# Minibinder variants against ornithine carbamoyltransferase

Target, bacterial ornithine carbamoyltransferase: MPWAKATPSCAINALAMLFFFTSTRTRGSFEAGMAQLGGHAAFIESQTTQISHGDTAKEIGEIYGRYFDGIAIRQCDWGVGNQYLREVAAASRVPVLNMQCDVYHPFQILADLMTIMEHYGREGIRGKTINVAWAYASSYQKPISVPQSLILLMTRFGMHVRLTHPPEYKLMPDIVEQARDNSKKHGGSFEIGHDFDEGFKGADILYPKSWGAC

Starting minibinder: SADDAEWDEDAREMLLLGAMNFGWDVEVSDDPDNPSRLHIKVVNEDDPSRKLFFLLLSASEAAAQ

Modelled complex:
């Protein structure tokens, strides 16, 4: 379908990008995407904005919802980020996009999947094996959003997903259960292992994520 | 296509949290002319004129920017 001819649905949008932790890659991706559609993205850091002056998540949702067509938020504080996004979303008249929270990193993993599809073709990724190797480098409390979004998305696309991590660094049980359900529904598989050498063996794609600061 | 990924409650919560209060839903589609681009359209089910539309670049394409 020629994208240019359907441009009535490509109306100019204004997107607020609220960062509690700056990411130049995430910022660049959203800014470039909005600019290519003729829209605008506003960069907002929590440290230098109304949040440092006591604005609640409700006030942010209500205020930014009046001025923007969408609110993208990056809040990775453990036990806080997803809840903050939910509170903003409950007050916002416009969509709230999850750039990254403590639980999920959806747009990064979508971007990674698209790169895999460039290599194998869309149909060619079905049945390919990806090994997601993940370990905390320094802390239990840091968000586990990358491996959690990876296993959820890749199993929805019929991949064989191996998650490799030290036994004591489990992901959230309900997310693991959802990944197993996705694999059953979409024809792939989902396995957890604790031996990194076994995880690498025969994998088509290696995702060796050493998790750092959010 | 992203159509196969059905945007159930968990996928919606992963990507988009605000839609639940105002009838927003997520549509994800390929760019027909550029395989390094994904179109994300957030639409209001009760008022289709209300929408947010943006472009997601692949990781390789974003690195080239």
């Amino acid at each position: 379908m020629p994208w240019a001819k359907a441009t009535p649905s490509c109306a100019i949008n204004a997107l607020a990008m609220l960062f509690f932790f700056t990411s130049t890659r995430t910022r660049g991706s959203f800014e470039a995407g909005m600019a290519q559609l003729g829209g605008h993205a506003a960069f907002i850091e929590s440290q230098t904005t109304q949040i440092s002056h006591g604005d609640t998540a409700k006030e942010i949702g209500e205020i930014y919802g009046r001025y923007f067509d969408g609110i993208a938020i990056r809040q990775c504080d453990w036990g806080v980020g997803n809840q903050y996004l939910r509170e903003v979303a409950a007050a916002s008249r416009v969509p709230v996009l999850n750039m990254q929270c403590d639980v999920y990193h959806p747009f990064q993993i979508l971007a990674d999947l698209m790169t895999i599809m460039e290599h194998y073709g869309r149909e060619g990724i079905r049945g390919k094996t990806i090994n997601v190797a993940w370990a905390y480098a320094s802390s239990y409390q840091k968000p586990i959003s990358v491996p959690q979004s990876l296993i959820l998305l890749m199993t929805r696309f019929g991949m064989h997903v191996r998650l490799t991590h030290p036994p004591e660094y489990k992901l959230m049980p309900d997310i693991v259960e959802q990944a197993r359900d996705n694999s059953k529904k979409h024809g792939g598989s989902f396995e957890i292992g604790h031996d990194f050498d076994e995880g690498f063996k025969g994998a088509d794609i290696l995702y060796p994520k050493s998790w750092g600061a959010c | 296509s992203a159509d196969d990924a059905e945007w159930d409650e968990d996928a919606r919560e992963m990507l988009l949290l605000g839609a639940m209060n105002f009838g927003w839903d997520v549509e994800v589609s390929d760019d027909p002319d550029n395989p390094s681009r994904l179109h994300i359209k957030v639409v209001n089910e009760d008022d289709p004129s209300r929408k947010l539309f943006f472009l997601l670049l692949s990781a390789s394409e974003a690195a080239a920017q």

Nothing was assayed; every structure and every effect on binding was predicted by a model.

## Helix 2 and strand 3

Three swaps were made to the starting binder: Ser1→Gln, Arg37→Asn and Ala59→His. The predicted outcome for binding was a decline. Binder Ala59 had rested against target Ala111, with backbone hydrogen bonds to that residue and Thr115, while the other two positions made little or no contact. Histidine may have been too bulky there, but the variant could not be placed reliably. The starting binder remained the template, the best design so far and the base for the next swaps.

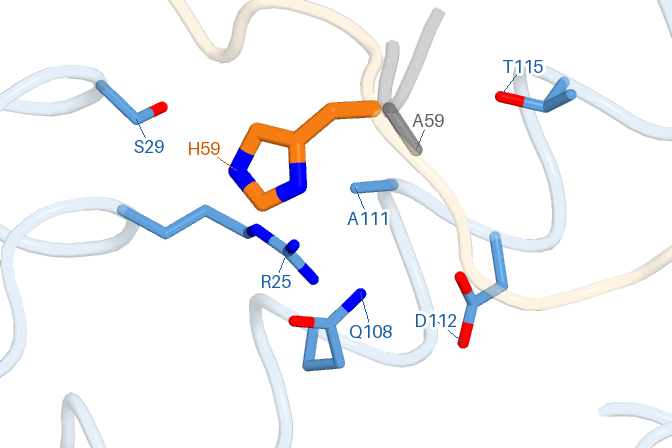
Ala59→His near target Ala111 and Thr115, with the old side chain gray, the new one orange and target residues blue. In every panel, a dashed line is a polar contact in that particular model; the discussion ignores those that don't recur across predictions.

In silico, the Phe54→Leu variant's affinity was on par with that of the template. Leucine touched target Leu97 and Phe107 as phenylalanine had, suggesting that this patch needed a hydrophobic partner but not necessarily a ring. The template kept Phe54.

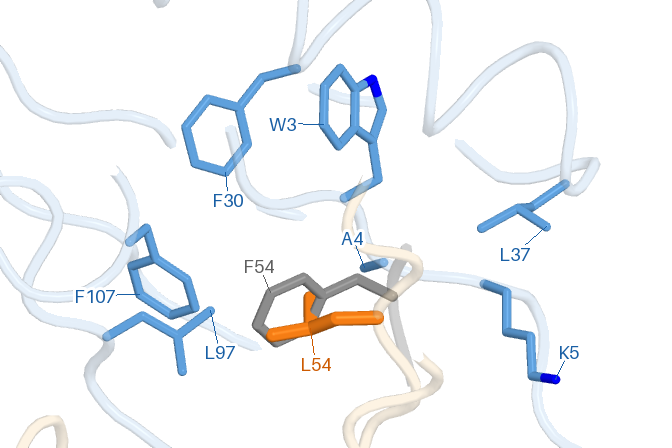
Phe54→Leu near target Leu37, Leu97 and Phe107.

## Helix 1 and the surrounding contacts

When the binder acquired Trp7→Leu, Asp10→Ala and Asp33→Glu, the complex was predicted to be far more stable. Binder Trp7 and Asp10 had only grazed the target. In a shifted pose, Leu7 lay against target Met117 and Arg122, and Ala10 against target Arg156 and Phe157, while binder Glu13 gained a salt bridge to Arg156. Position 33 had no steady contact before or after. Smaller nonpolar side chains probably let helix 1 seat more closely, although no swap was isolated. This design became the template.

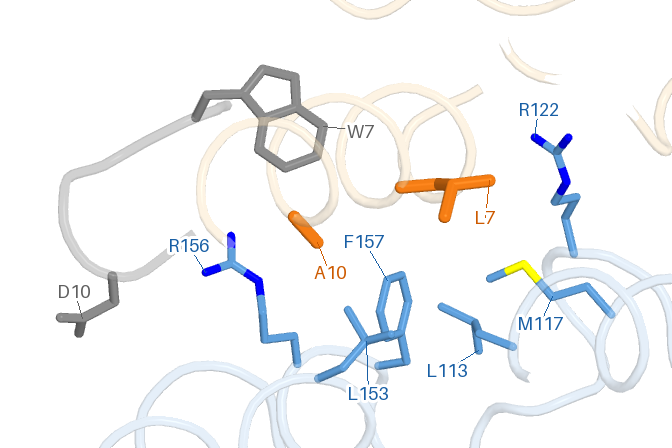
Trp7→Leu and Asp10→Ala near target Met117, Arg122, Arg156 and Phe157, with the old binder overlaid on the new pose.

The design assessed next carried Ala10→Thr and Ala11→Val, and its modelled binding was weaker than the template's. Binder Thr10 kept alanine's partners, reached target Leu153 and hydrogen-bonded to Arg156, while position 11 stayed against target Leu110. Elsewhere, binder Leu55 lost target Gln36. The local contacts did not explain the decline, though both new residues are β-branched, which tends to disfavor a helix. Neither was kept.

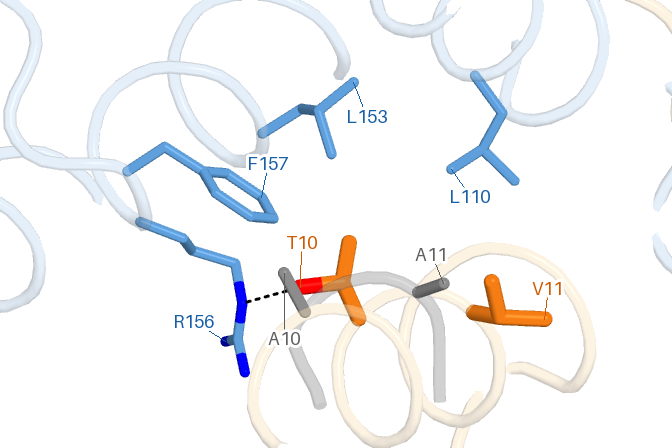
Ala10→Thr and Ala11→Val near target Leu110, Leu153, Arg156 and Phe157.

For Asp4→Arg with Phe54→Tyr, the model returned greatly impaired binding. Binder Asp4 had formed a salt bridge with target Arg122, where arginine now brought two positive charges together. Tyr54 left target Leu97 and Phe107 for Leu37, the pose shifted, and binder Ala10 lost target Arg156 and Phe157. Charge repulsion and a hydroxyl ill-suited to a nonpolar patch could each have contributed. The template was unchanged.

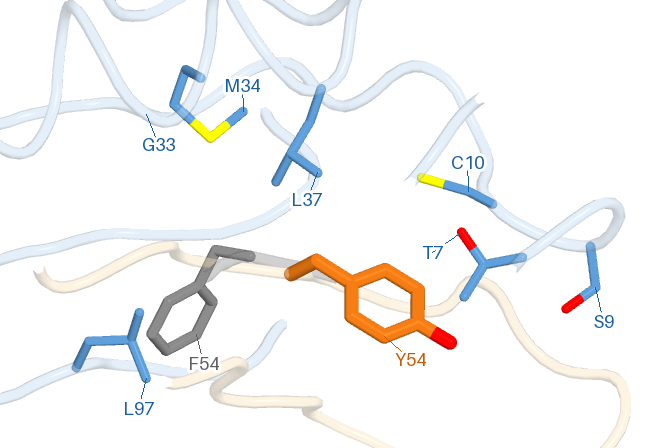
Phe54→Tyr near target Met34, Leu37 and Leu97.

The swaps Glu6→Tyr, Asn21→Val and Ser60→Asn were made together. The predicted outcome was a steep decline in binding, with no dependable placement on the target. In the template, binder Glu6 formed a salt bridge with target Arg156, Asn21 hydrogen-bonded to the backbone of target Val96, and Ser60 to target Thr115 and Glu118. Tyrosine lacks the charge and valine the polar side chain, so several interactions may have suffered at once. The design was set aside.

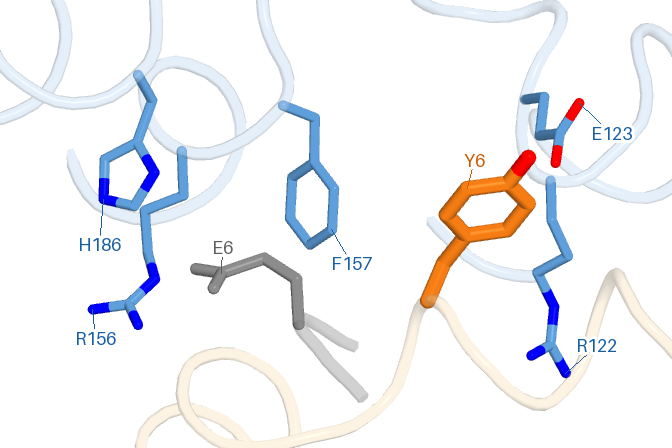
Glu6→Tyr near target Arg156 and Phe157, with the variant overlaid on the earlier pose.

The computed affinity of the Leu7→Ile, Gly18→Leu and Leu55→Ile variant fell far below the template's. No trustworthy complex emerged, leaving only the old contacts as a guide. Binder Leu7 had touched target Met117 and Arg122, the Gly18 backbone had hydrogen-bonded to target Asn98, and Leu55 had lain along target Gly33, Gln36 and Leu37. Added bulk at the glycine or altered branching at either leucine may have spoiled the fit. All three swaps were dropped.

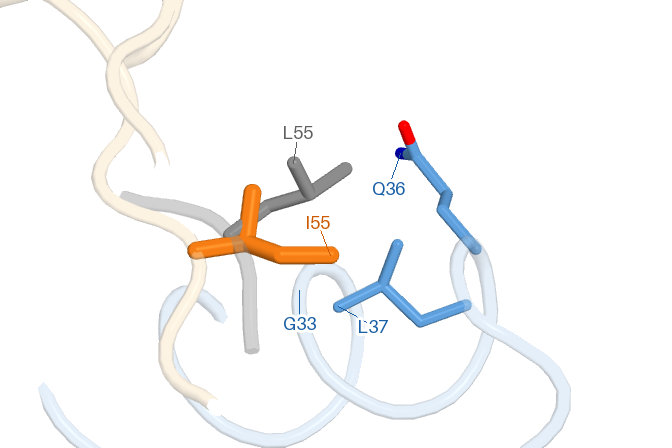
Leu55→Ile near target Gly33, Gln36 and Leu37, with the variant overlaid on the earlier pose.

With Leu7→Ile and Met14→Arg in the binder, the complex was expected to be much less stable. Binder Met14 had nestled among target Pro106, Ser149 and Leu153, a largely nonpolar site where burying a charge would probably be costly. The variant's position was uncertain, however, and isoleucine could not be excluded as a cause. The template stood.

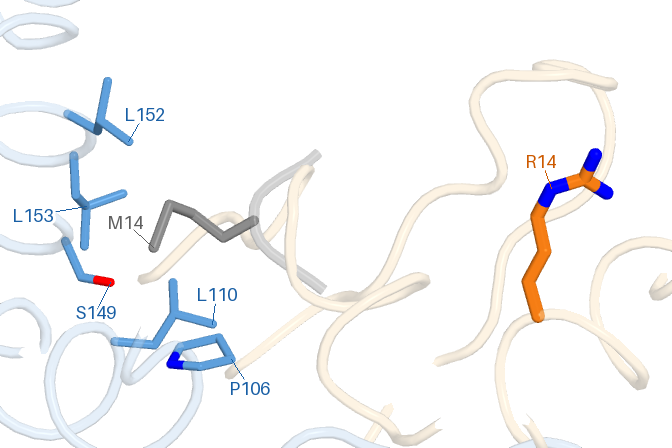
Met14→Arg near target Pro106, Ser149 and Leu153, with the variant overlaid on the earlier pose.

Leu17→Ala was assessed alone, and its predicted binding was about equal to the template's. Alanine gave up leucine's contact with target Tyr104, while binder Met20 and Asn21 lost target Arg86 and Val96, respectively. These contacts therefore appeared to contribute little. Leu17 was retained.

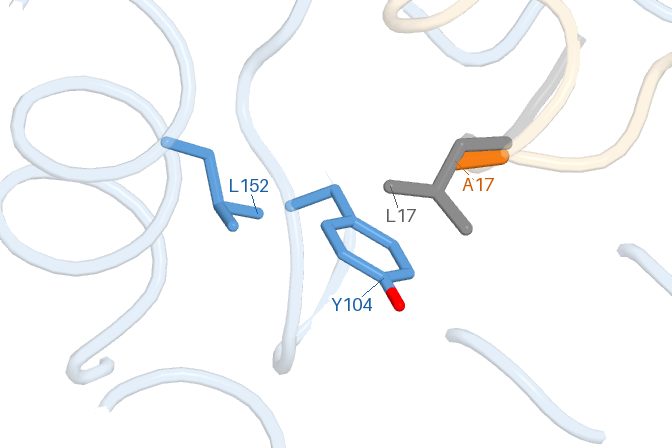
Leu17→Ala near target Tyr104 and Leu152.

The model's output for Leu17→Arg with Val42→Glu was severely impaired binding. The original side chains had met target Tyr104 and Pro95, respectively, and the variant found no convincing bound arrangement. Since alanine had been tolerated at position 17, losing leucine was an unlikely explanation; adding charge at either nonpolar contact was more plausible. Neither swap was carried forward.

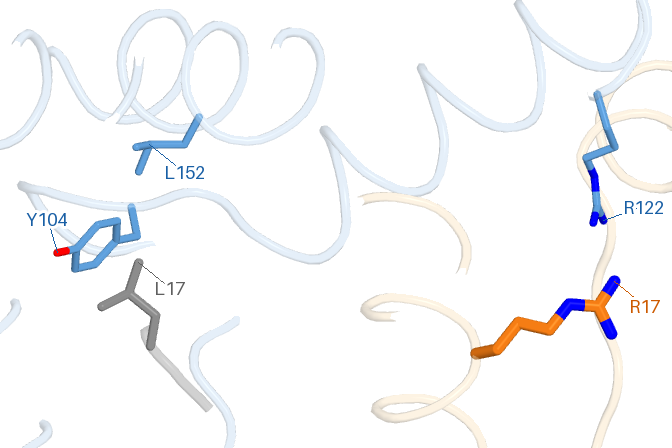
Leu17→Arg near target Tyr104 and Leu152, with the variant overlaid on the earlier pose.

## Strand 3 and the middle of helix 1

The binder was given Phe54→Asp and Ser58→Val. The computed outcome was a large decline in binding. In a shifted pose, Asp54 abandoned target Leu97 and Phe107 for Thr7. Val58 made only glancing contacts, losing serine's hydrogen bond to target Glu118 and its contact with Met114. A carboxylate probably suited the hydrophobic patch poorly, and valine had no hydroxyl to offer the glutamate. The template was kept.

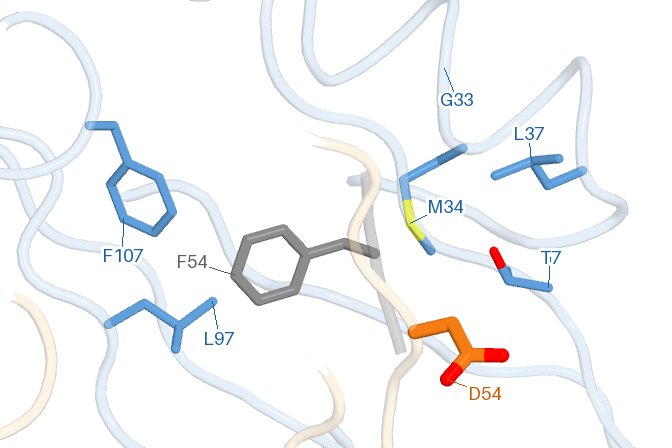
Phe54→Asp with target Thr7, Leu97 and Phe107.

In silico, the affinity of the Ala10→Gln and Glu13→Asp variant declined sharply relative to the template. Neither new residue held a steady contact, whereas binder Ala10 had sat against target Arg156 and Phe157, and Glu13 had paired with the same arginine. Glutamine may have been too large for the site, or aspartate too short for the salt bridge. Both were discarded.

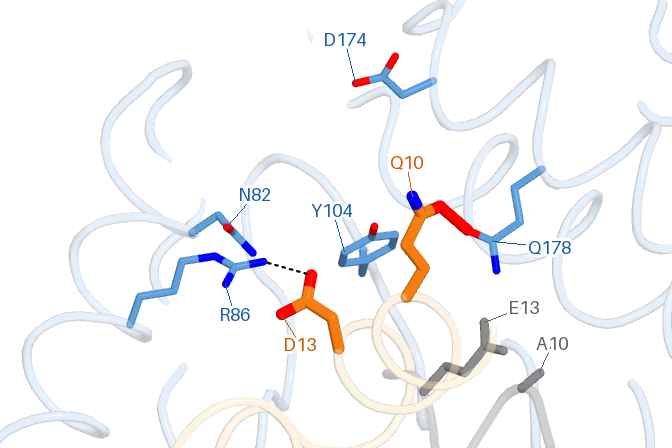
Ala10→Gln and Glu13→Asp with target Arg86, Tyr104 and Gln178, the old binder overlaid on the new pose.

Once the binder acquired Phe54→Tyr and Ala62→Leu, the modelled complex was far less stable. Tyr54 kept target Phe107 but exchanged Leu97 for Phe30, and Leu62 met target Arg25 where alanine had only brushed Ser29. The pose moved, separating binder Ala10 from target Phe157. Tyrosine at position 54 had again coincided with the loss of Leu97, which suggested an unwelcome hydroxyl, although it was not tested alone. The template did not change.

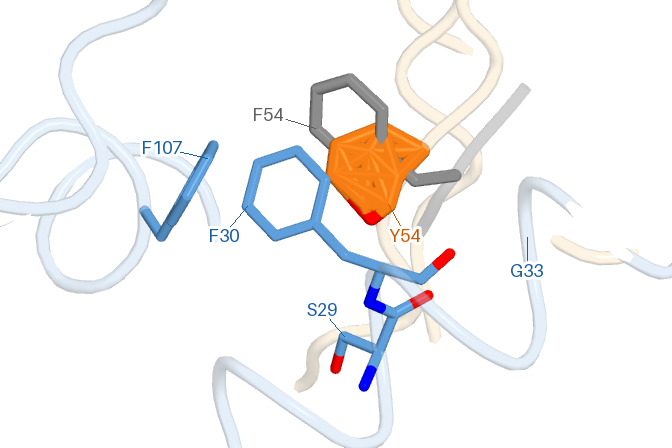
Phe54→Tyr near target Phe30 and Phe107, with the old binder overlaid on the new pose.

The single swap Ala10→Leu was assessed, and predicted binding was much weaker than the template's. Leucine kept target Arg156 and Phe157 and added Leu153, but binder Met14 lost target Ser149 and Leu153, and binder Leu15 lost target Leu110. The larger side chain apparently gained its contact by displacing the next turn of the helix. Alanine stayed.

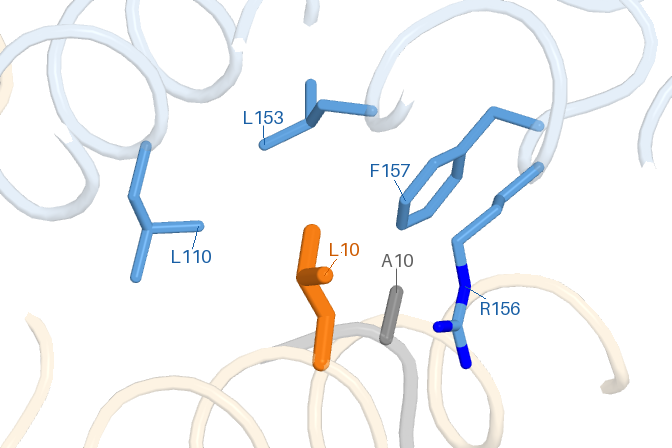
Ala10→Leu near target Leu110, Leu153, Arg156 and Phe157.

## The ends of helix 1 and strand 3

For Asp3→Tyr, Met14→Leu and Arg50→Glu together, the model indicated strongly impaired binding. Position 3 moved from target Glu123 and Arg126 to Met117, and Leu14 kept target Pro106 and Leu153 but not Ser149. Glu50 lacked arginine's hydrogen bond to the backbone of target Arg93. The pose shifted, and binder Ala10, Leu52 and Phe53 also lost contacts. The decline could not be assigned to one swap, and none was kept.

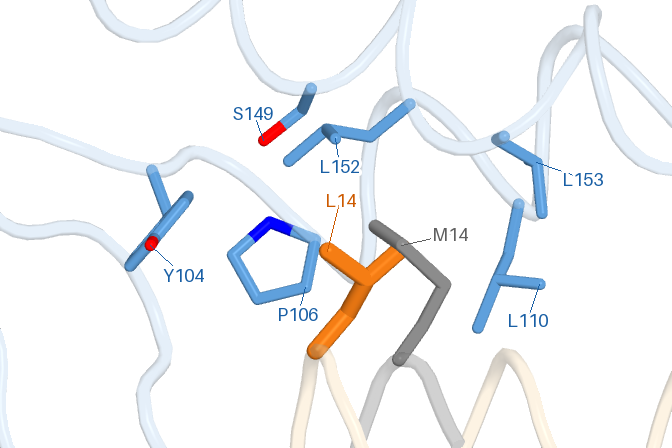
Met14→Leu near target Pro106, Ser149 and Leu153.

One swap, Asp3→Ala, was made to the binder. The predicted outcome for binding was an improvement. Aspartate had formed a salt bridge with target Arg126 but also sat near the like charge of Glu123. Alanine lay against target Arg122 and Glu123 and made a backbone hydrogen bond to the latter. Relief of repulsion plausibly outweighed the lost salt bridge and the contacts shed by binder Met20, Asn21 and Leu56. This design became the template.

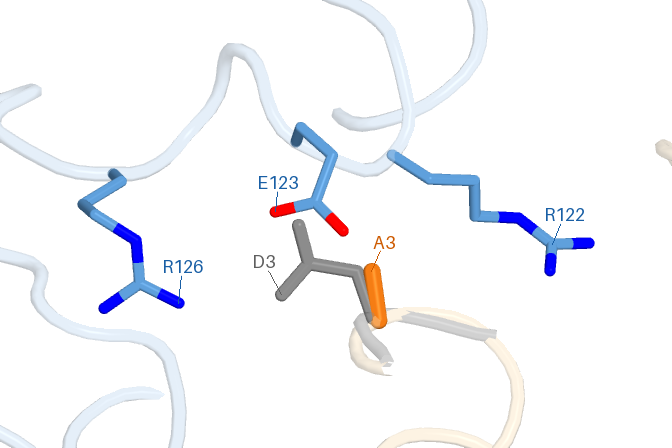
Asp3→Ala near target Arg122, Glu123 and Arg126.

The computed affinity of the Asp8→His and Arg50→Lys variant improved over the template. His8 just reached target Arg122, where aspartate had held no steady contact. Lys50 had no steady partner, losing both arginine's hydrogen bond to target Arg93 and its closeness to that residue's positive charge. Reduced repulsion may have helped, but the contacts offered no clear explanation. Both swaps entered the template.

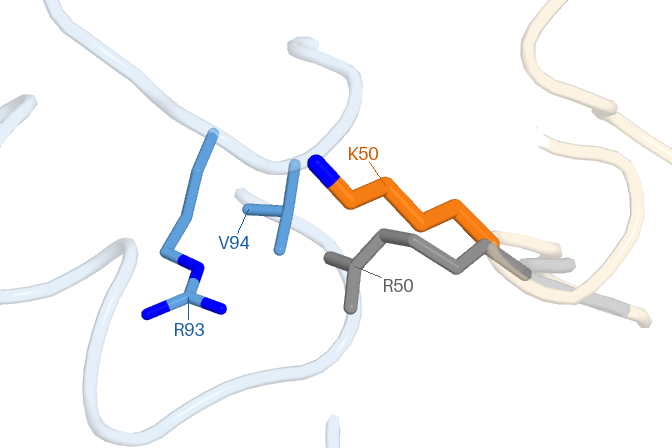
Arg50→Lys near target Arg93 and Val94.

With Gly18→Tyr and Ser58→Trp, the complex was predicted to be far less stable. Tyr18 kept the backbone hydrogen bond to target Asn98, lost the one to Asn82, and reached Tyr104, Leu152 and Gln178. Trp58 left target Met114 and Glu118 for Ala32, Gly33 and Gln36. The pose shifted, and binder Ala3 lost its hydrogen bond to target Glu123. Either bulky ring may have pushed the binder out of position despite the new contacts. The design was not adopted.

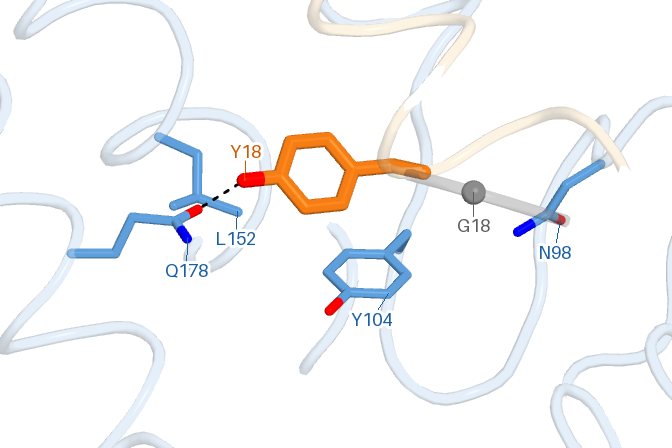
Gly18→Tyr near target Asn98, Tyr104, Leu152 and Gln178.

## The interface as a whole

The best design carried Asp3→Ala, Trp7→Leu, Asp8→His, Asp10→Ala, Asp33→Glu and Arg50→Lys. Its predicted binding was far better than that of the starting binder, and its interface was modelled with confidence.

Its sequence was: SAADAELHEAAREMLLLGAMNFGWDVEVSDDPENPSRLHIKVVNEDDPSKKLFFLLLSASEAAAQ

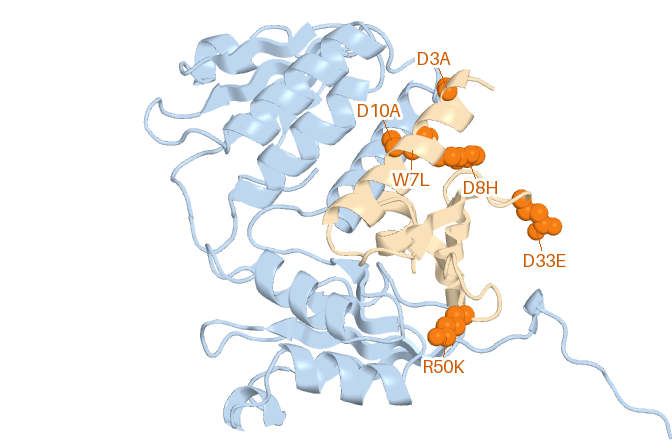
The whole final complex, with the target pale blue, the binder pale orange and side chains that differ from the start as orange spheres.

The predictions favored a compact, nonpolar face on binder helix 1: Leu7 against target Met117, Ala10 against target Arg156 and Phe157, and Met14 against target Pro106 and Leu153. Single swaps supported small side chains at position 10 and at position 3, where alanine was preferred to an acid beside target Glu123. Around this face, binder Asp4 paired with target Arg122, and binder Glu6 and Glu13 with target Arg156. Binder Gly18 supplied backbone hydrogen bonds, while position 17 tolerated trimming.

Beyond that helix, the predictions favored phenylalanine or leucine at binder position 54, facing target Leu97 and Phe107. The best design also retained small residues at positions 58 to 60, hydrogen-bonded to target Ala111, Thr115 and Glu118. The features to avoid, inferred mostly from combined swaps, were bulk at binder positions 10, 18, 58 and 59, charge at positions 14, 42 and 54, a hydroxyl at position 54, and a positive side chain facing target Arg122.